A proline in a surface loop lay at the heart of the modelled binding site on the target, a PrcB C-terminal domain-containing protein from Ectothiorhodospira. Both helices of an 84-residue minibinder met over its ring. All structures and outcomes described here were computed, and none was measured.

Target sequence: MAIEKKTCLMILLTLPFWITATGCRAPCIQGSMEVAAVRVLAAGTHCGHDDPAPRVRMADTLADLERLLADTGLGLAGSQPDPARERFILIHQGLRPTLGYRLELAGDHARLEGETWVIRVIHHEPPPDAVTAQALSSPCLLLGMERTQDRPVRVEDQDGNPMHGPSK

Starting binder: SLDDIFDPIEKFLEYIIRILMYYLIRLFKELQELKKQGGGDDDNDKMINNLKKIIRFLQRMLRRLMYILRMVRRARRRYRRQNQ

The predicted pose of the binder on its target:
Amino acid sequence: MAIEKKTCLMILLTLPFWITATGCRAPCIQGSMEVAAVRVLAAGTHCGHDDPAPRVRMADTLADLERLLADTGLGLAGSQPDPARERFILIHQGLRPTLGYRLELAGDHARLEGETWVIRVIHHEPPPDAVTAQALSSPCLLLGMERTQDRPVRVEDQDGNPMHGPSK
Amino acid sequence: SLDDIFDPIEKFLEYIIRILMYYLIRLFKELQELKKQGGGDDDNDKMINNLKKIIRFLQRMLRRLMYILRMVRRARRRYRRQNQ
Repeated sequence: MAIEKKTCLMILLTLPFWITATGCRAPCIQGSMEVAAVRVLAAGTHCGHDDPAPRVRMADTLADLERLLADTGLGLAGSQPDPARERFILIHQGLRPTLGYRLELAGDHARLEGETWVIRVIHHEPPPDAVTAQALSSPCLLLGMERTQDRPVRVEDQDGNPMHGPSK
Repeated sequence: SLDDIFDPIEKFLEYIIRILMYYLIRLFKELQELKKQGGGDDDNDKMINNLKKIIRFLQRMLRRLMYILRMVRRARRRYRRQNQ
């Protein structure tokens, strides 16, 4: 049994190869994809938007944020908003015929696509045969996005469809 | 192109959904008014029950239409990606 040294040597030779290949996996081009951090500040199911079309509203000041909160009835649980460091984005899914709809932030960032920050959300729907209460809903999501250079913001659903409303 | 087909379909679905949501909002308001006026009146209770049935039917139809619109939009976006 004198071949164990050759077997160990082959393992040692292949191990540096894996380490080198892993090290070369790191991208040499940094900044091919810029991101801005995004966090959920609040979410609701009865946010007062009475149109089935989606809507996006922006707030850049604390006063504008307070107007968004008043309009929607949202409360900030445990979060202290910082308008010097973040912009605020209110996303309405639109008026829905039942309960069981909600918006979810996809991931924790916006991606820079061209000159526009793109935020992705997931539209959740009730199962088609679900027994539902006879109530309308108007789901919304309030986000804080890391403040960068003033660029437009676009919100897209999980299928890549843009949601209505001004971006900026 | 297929964009010329998708656009009228999407606009029609959006229009119909808007109309039906408007009626649903009005039906819920009527239901609330009937509930204020006369819990315990047999004729009022029959109207409430009939209105609930209509609301439930409209809710189911709207859920299906909204799902269809999402599927149409998904199909249009897949077509655009394949033809860029």

That proline, target Pro97, was covered by binder Met21 and Leu24 from helix 1 and Leu62 and Met66 from helix 2. Each mutant was compared with the parent sequence, meaning the best design up to that point. All substitutions were in the binder.

The mutant p.Arg18Asp ranked far lower than the parent sequence. In helix 1, Arg18 had formed a salt bridge with target Asp51, whereas aspartate made no steady contact. Replacing a complementary charge with a short, like-charged side chain probably explained the drop, though lost attraction and new repulsion could not be separated.

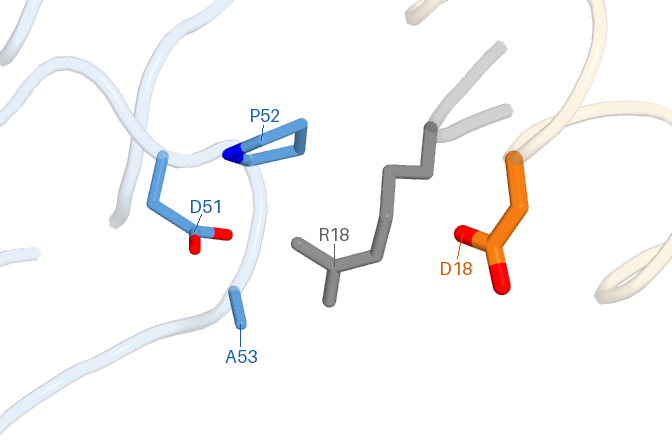
Substitution p.Arg18Asp beside target Asp51, Pro52 and Ala53, with the old side chain gray, the new one orange and target residues blue. Only one of the repeated predictions is pictured each time, with dashes for its possible hydrogen bonds; the discussion ignores those that don't recur across predictions.

With p.Arg77His, late in helix 2, the ranking was about the same. Arginine had rested against target Gly160 and hydrogen bonded to its backbone, while histidine only grazed target Gly160 and Asn161. That peripheral bond seemed to contribute little, and the parent sequence was kept.

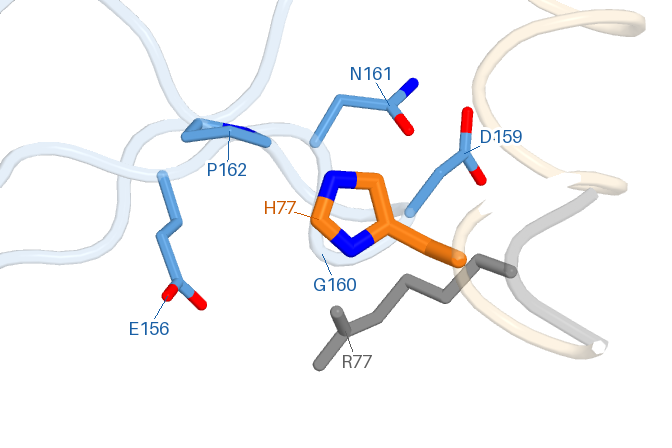
Substitution p.Arg77His near target Asp159, Gly160 and Asn161.

In helix 1, p.Phe28Ser was expected to hurt binding. The phenyl ring had lain across target Gln134, Ala135 and Leu136, but serine scarcely reached Leu136. A small polar side chain presumably left this patch uncovered. Binder Arg63 also lost its packing on target Thr98.

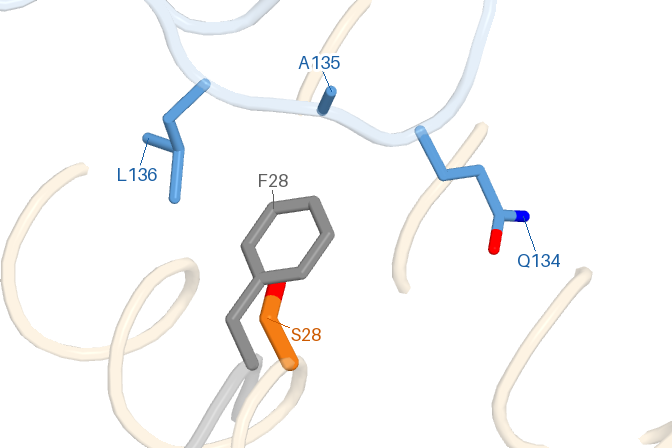
Substitution p.Phe28Ser with target Gln134, Ala135 and Leu136.

The mutant p.Met66Leu ranked higher and became the parent sequence. Both side chains packed against target Arg96 and Pro97 from helix 2, so the contacts alone did not explain the gain. Leucine is less flexible and suits helices well, and it may have filled the same space at a lower cost in lost motion.

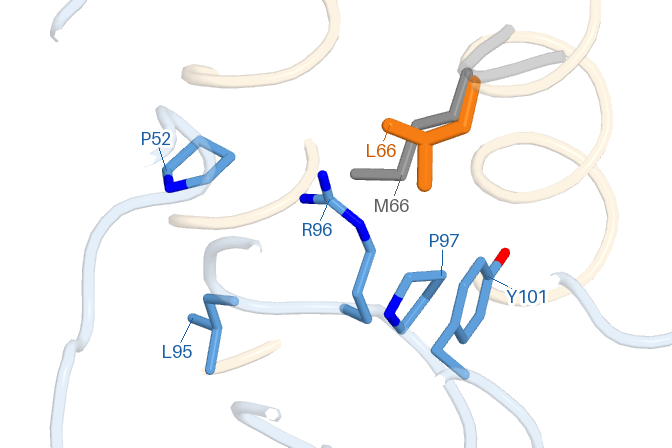
Substitution p.Met66Leu with target Leu95, Arg96, Pro97 and Tyr101.

On this background, p.Ile25Leu made no appreciable difference to the ranking and was not kept. Isoleucine in helix 1 had touched target Leu95, and leucine reached target Asp50 and Leu136 as well. Either hydrophobic shape seemed adequate, and the extra contacts brought no predicted benefit.

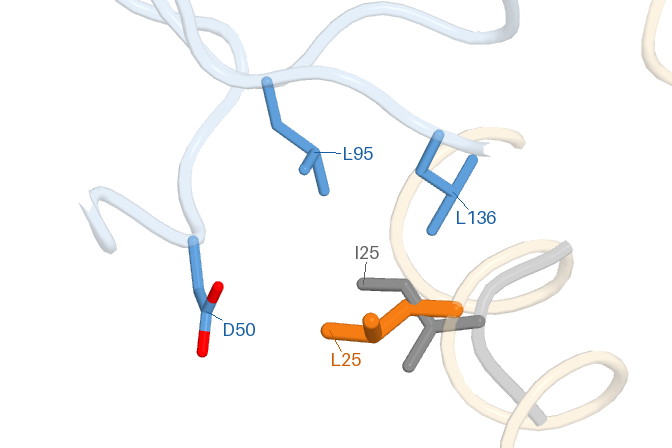
Substitution p.Ile25Leu with target Asp50, Leu95 and Leu136.

In helix 2, p.Arg63Met was expected to help binding, and it joined Leu66 in the parent sequence. Arginine had packed against target Thr98 and Tyr101 and hydrogen bonded to the backbone of target Pro127 and Ala130. Methionine gave up those bonds and nestled among target Thr98, Pro126, Pro128 and Thr132. Binder Arg56 and Gln59 also gained hydrogen bonds to target Thr132, although Gln59 stopped packing on Thr98. A flexible, uncharged side chain plausibly suited this proline-rich surface better than a charge that is costly to strip of water.

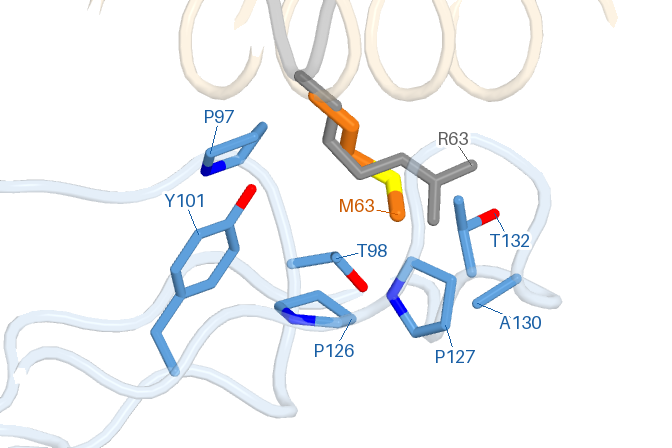
Substitution p.Arg63Met with target Thr98, Tyr101, Pro126, Pro127, Ala130 and Thr132.

Shortening a helix 1 side chain with p.Ile17Ala lowered the ranking. Isoleucine had packed against target Pro52, and alanine held no steady contact. The likely cost was the loss of nonpolar cover for the proline ring. The hydrogen bond from binder Arg56 to target Thr132 also disappeared.

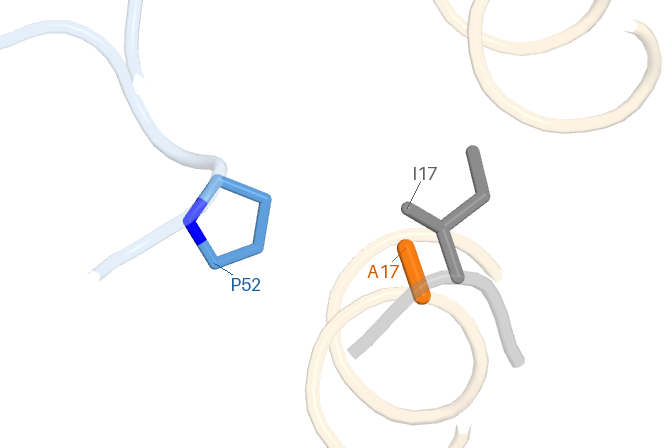
Substitution p.Ile17Ala beside target Pro52.

The mutant p.Glu14Met ranked level with the parent sequence, which stayed in place. Glutamate in helix 1 had no lasting contact with the target. Methionine reached target Pro52 and Ala53, and binder Arg73 picked up contacts with target Asn161 and Pro162, but these additions at the rim apparently counted for little.

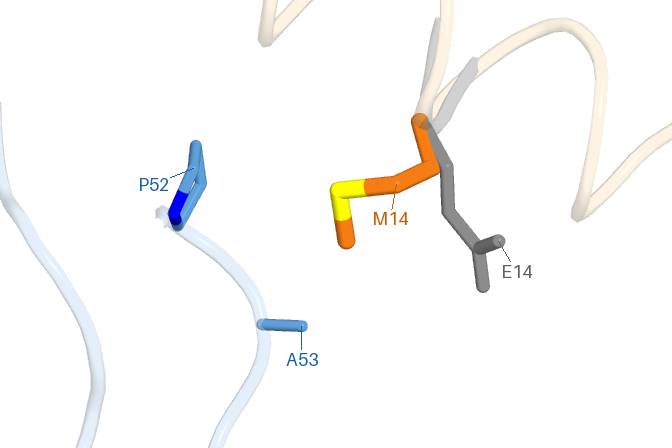
Substitution p.Glu14Met with target Pro52 and Ala53, the old binder laid onto the new pose.

At the same position, p.Glu14Leu was expected neither to help nor to hurt and was set aside. Leucine touched target Ala53 and Pro166, and binder Arg73 gained the same contacts as before, while binder Met63 lost target Pro128. Again, added hydrophobic contact at this edge did not improve the prediction.

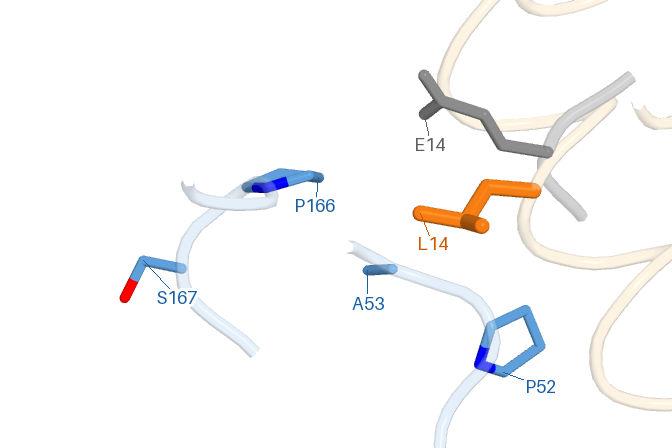
Substitution p.Glu14Leu with target Pro52, Ala53, Pro166 and Ser167.

A lower ranking followed p.Gln59Lys in helix 2. Glutamine had hydrogen bonded to the backbone of target Pro97 and Ala133 and to target Thr132. Lysine bonded to Thr132 and packed on target Pro97 and Thr98, but lost the backbone bonds to Pro97 and Ala133. An amide can both donate and accept hydrogen bonds, whereas lysine only donates and brings a charge, which may have made it a poorer link between these loops.

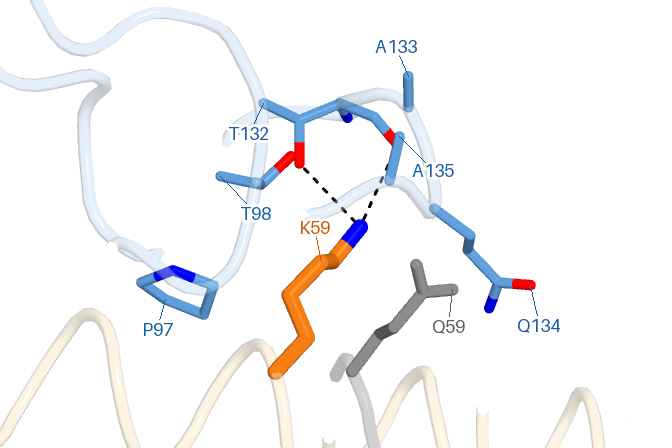
Substitution p.Gln59Lys with target Pro97, Thr98, Thr132 and Ala133.

The ranking held steady with p.Arg74Lys, which was not adopted. From helix 2, lysine retained both the packing and the salt bridge that arginine had made with target Asp159. Either positive side chain seemed to serve.

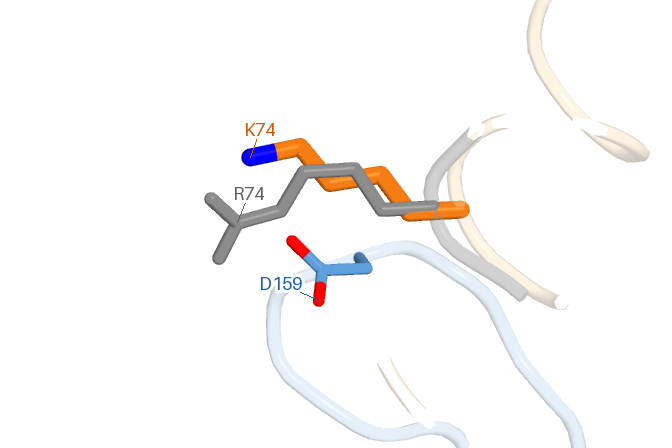
Substitution p.Arg74Lys beside target Asp159.

One helical turn earlier, p.Arg70Asn ranked about as high as the parent sequence and did not replace it. Arginine's packing and salt bridge with target Glu125 gave way to a hydrogen bond with the same residue, and binder Arg77 lost its bond to target Gly160. A neutral polar partner appeared sufficient for Glu125.

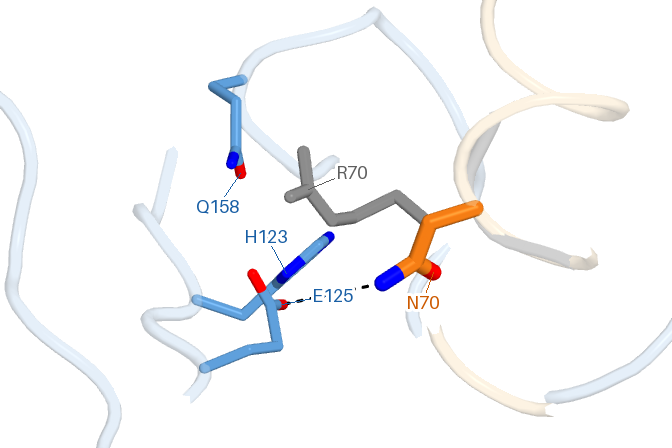
Substitution p.Arg70Asn with target His123, Glu125 and Gln158.

No real change in binding was expected from p.Arg77Gln, so arginine stayed. Glutamine still lay against target Gly160 and Asn161 but lacked the backbone hydrogen bond to Gly160, while binder Arg81 gained one to target Asp159. As with histidine, the bond from position 77 looked dispensable.

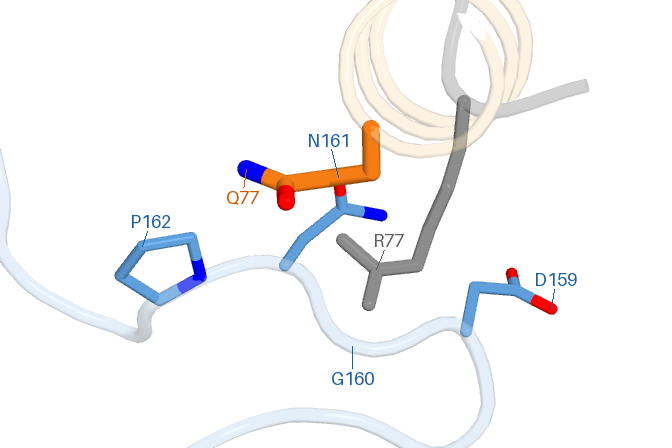
Substitution p.Arg77Gln with target Asp159, Gly160, Asn161 and Pro162.

The mutant p.Arg56Met ranked alongside the parent sequence and was not carried forward. In helix 2, arginine had hydrogen bonded to the side chain and backbone of target Thr132, which methionine merely brushed. This suggested that the Arg56 bonds were not the main reason for the earlier gain with Met63.

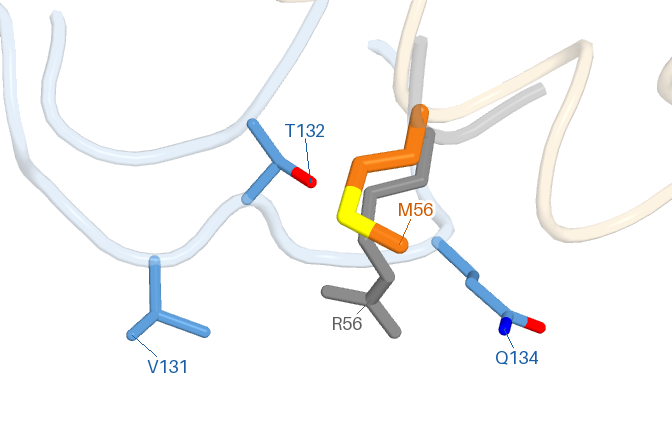
Substitution p.Arg56Met with target Val131, Thr132 and Gln134.

With p.Arg73Gln, the ranking was essentially unchanged, as was the parent sequence. Both side chains only skimmed target Asn161 from helix 2, so there was probably little to lose. A new contact between binder Arg70 and target His123 brought no evident advantage.

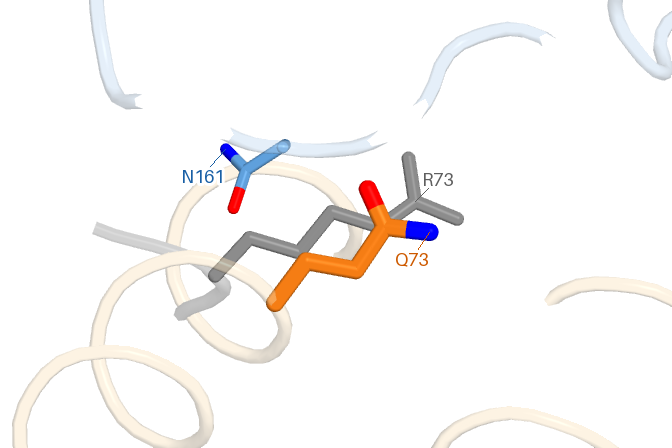
Substitution p.Arg73Gln near target Asn161.

The substitution p.Arg70Lys was expected to leave binding much as it was and was not retained. Lysine reproduced arginine's packing and salt bridge with target Glu125. Together with the asparagine mutant, this pointed to a position tolerant of different polar side chains.

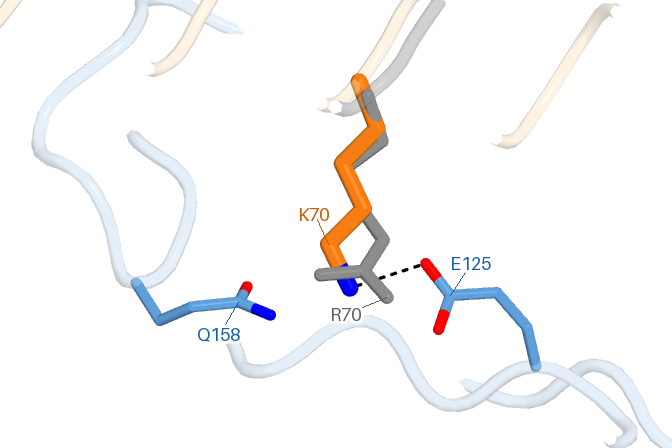
Substitution p.Arg70Lys with target Glu125 and Gln158.

For p.Glu14Asp, the ranking was again about even, and glutamate remained. Neither acidic side chain held a steady contact with the target. Binder Arg56 lost its hydrogen bond to target Thr132 without apparent cost, further evidence that this bond mattered little.

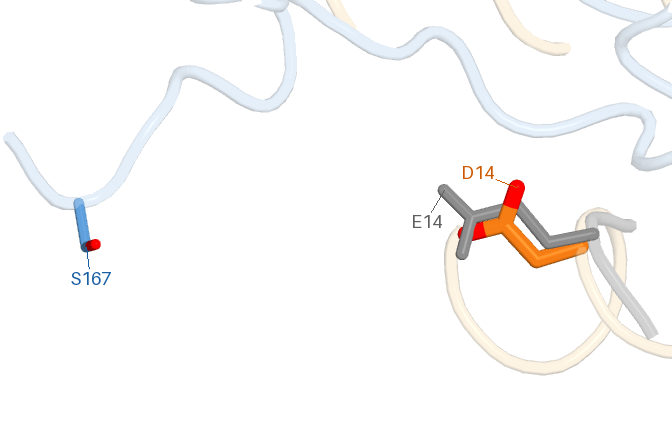
Substitution p.Glu14Asp near target Ser167.

In helix 2, p.Ile55Asn ranked lower than the parent sequence. Isoleucine had packed on target Gln134 in the starting design but had no steady target contact in the parent sequence, and asparagine only grazed Gln134. Direct contacts therefore explained little. Asparagine is polar and a poor helix former, so it may have unsettled the binder itself, consistent with binder Arg56 losing its bond to target Thr132 and binder Arg70 its packing on target Glu125.

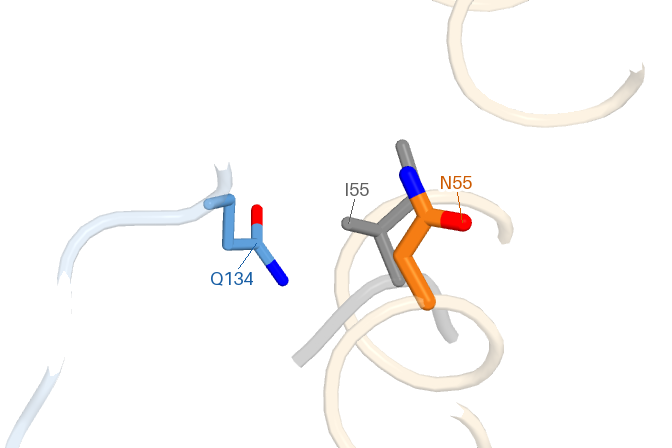
Substitution p.Ile55Asn beside target Gln134.

The best design overall was p.Arg63Met/p.Met66Leu. It ranked far higher than the starting binder, and its interface was predicted with confidence.

Final binder: SLDDIFDPIEKFLEYIIRILMYYLIRLFKELQELKKQGGGDDDNDKMINNLKKIIRFLQRMLMRLLYILRMVRRARRRYRRQNQ

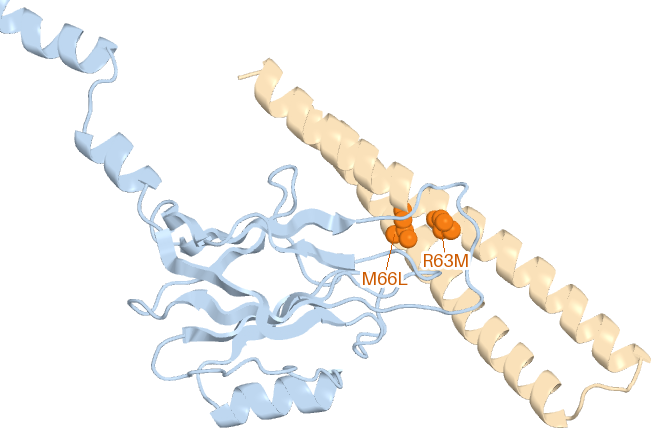
The final complex, with the target pale blue, the binder pale orange and the side chains that differ from the start shown as orange spheres.

Overall, the predictions favored nonpolar cover for the target's proline-rich loops. On the binder, this meant leucine at 66 against target Arg96 and Pro97, methionine at 63 among target Thr98, Pro126, Pro128 and Thr132, isoleucine at 17 on target Pro52, and phenylalanine at 28 across target Gln134 to Leu136. Isoleucine or leucine served at 25. Binder Met21, Leu24 and Leu62 completed the packing around target Pro97 but were never varied.

The polar side chains most clearly favored were binder Arg18, paired with target Asp51, and binder Gln59, linking the backbone of target Pro97 and Ala133. Binder positions 14, 56, 70, 73, 74 and 77 tolerated every substitution tried, although only positive residues were examined at 74, and extra contacts at the rim brought no predicted gain. The changes the predictions argued against were an acidic residue at 18 above all, then small side chains at 17 or 28, lysine at 59 and asparagine at 55.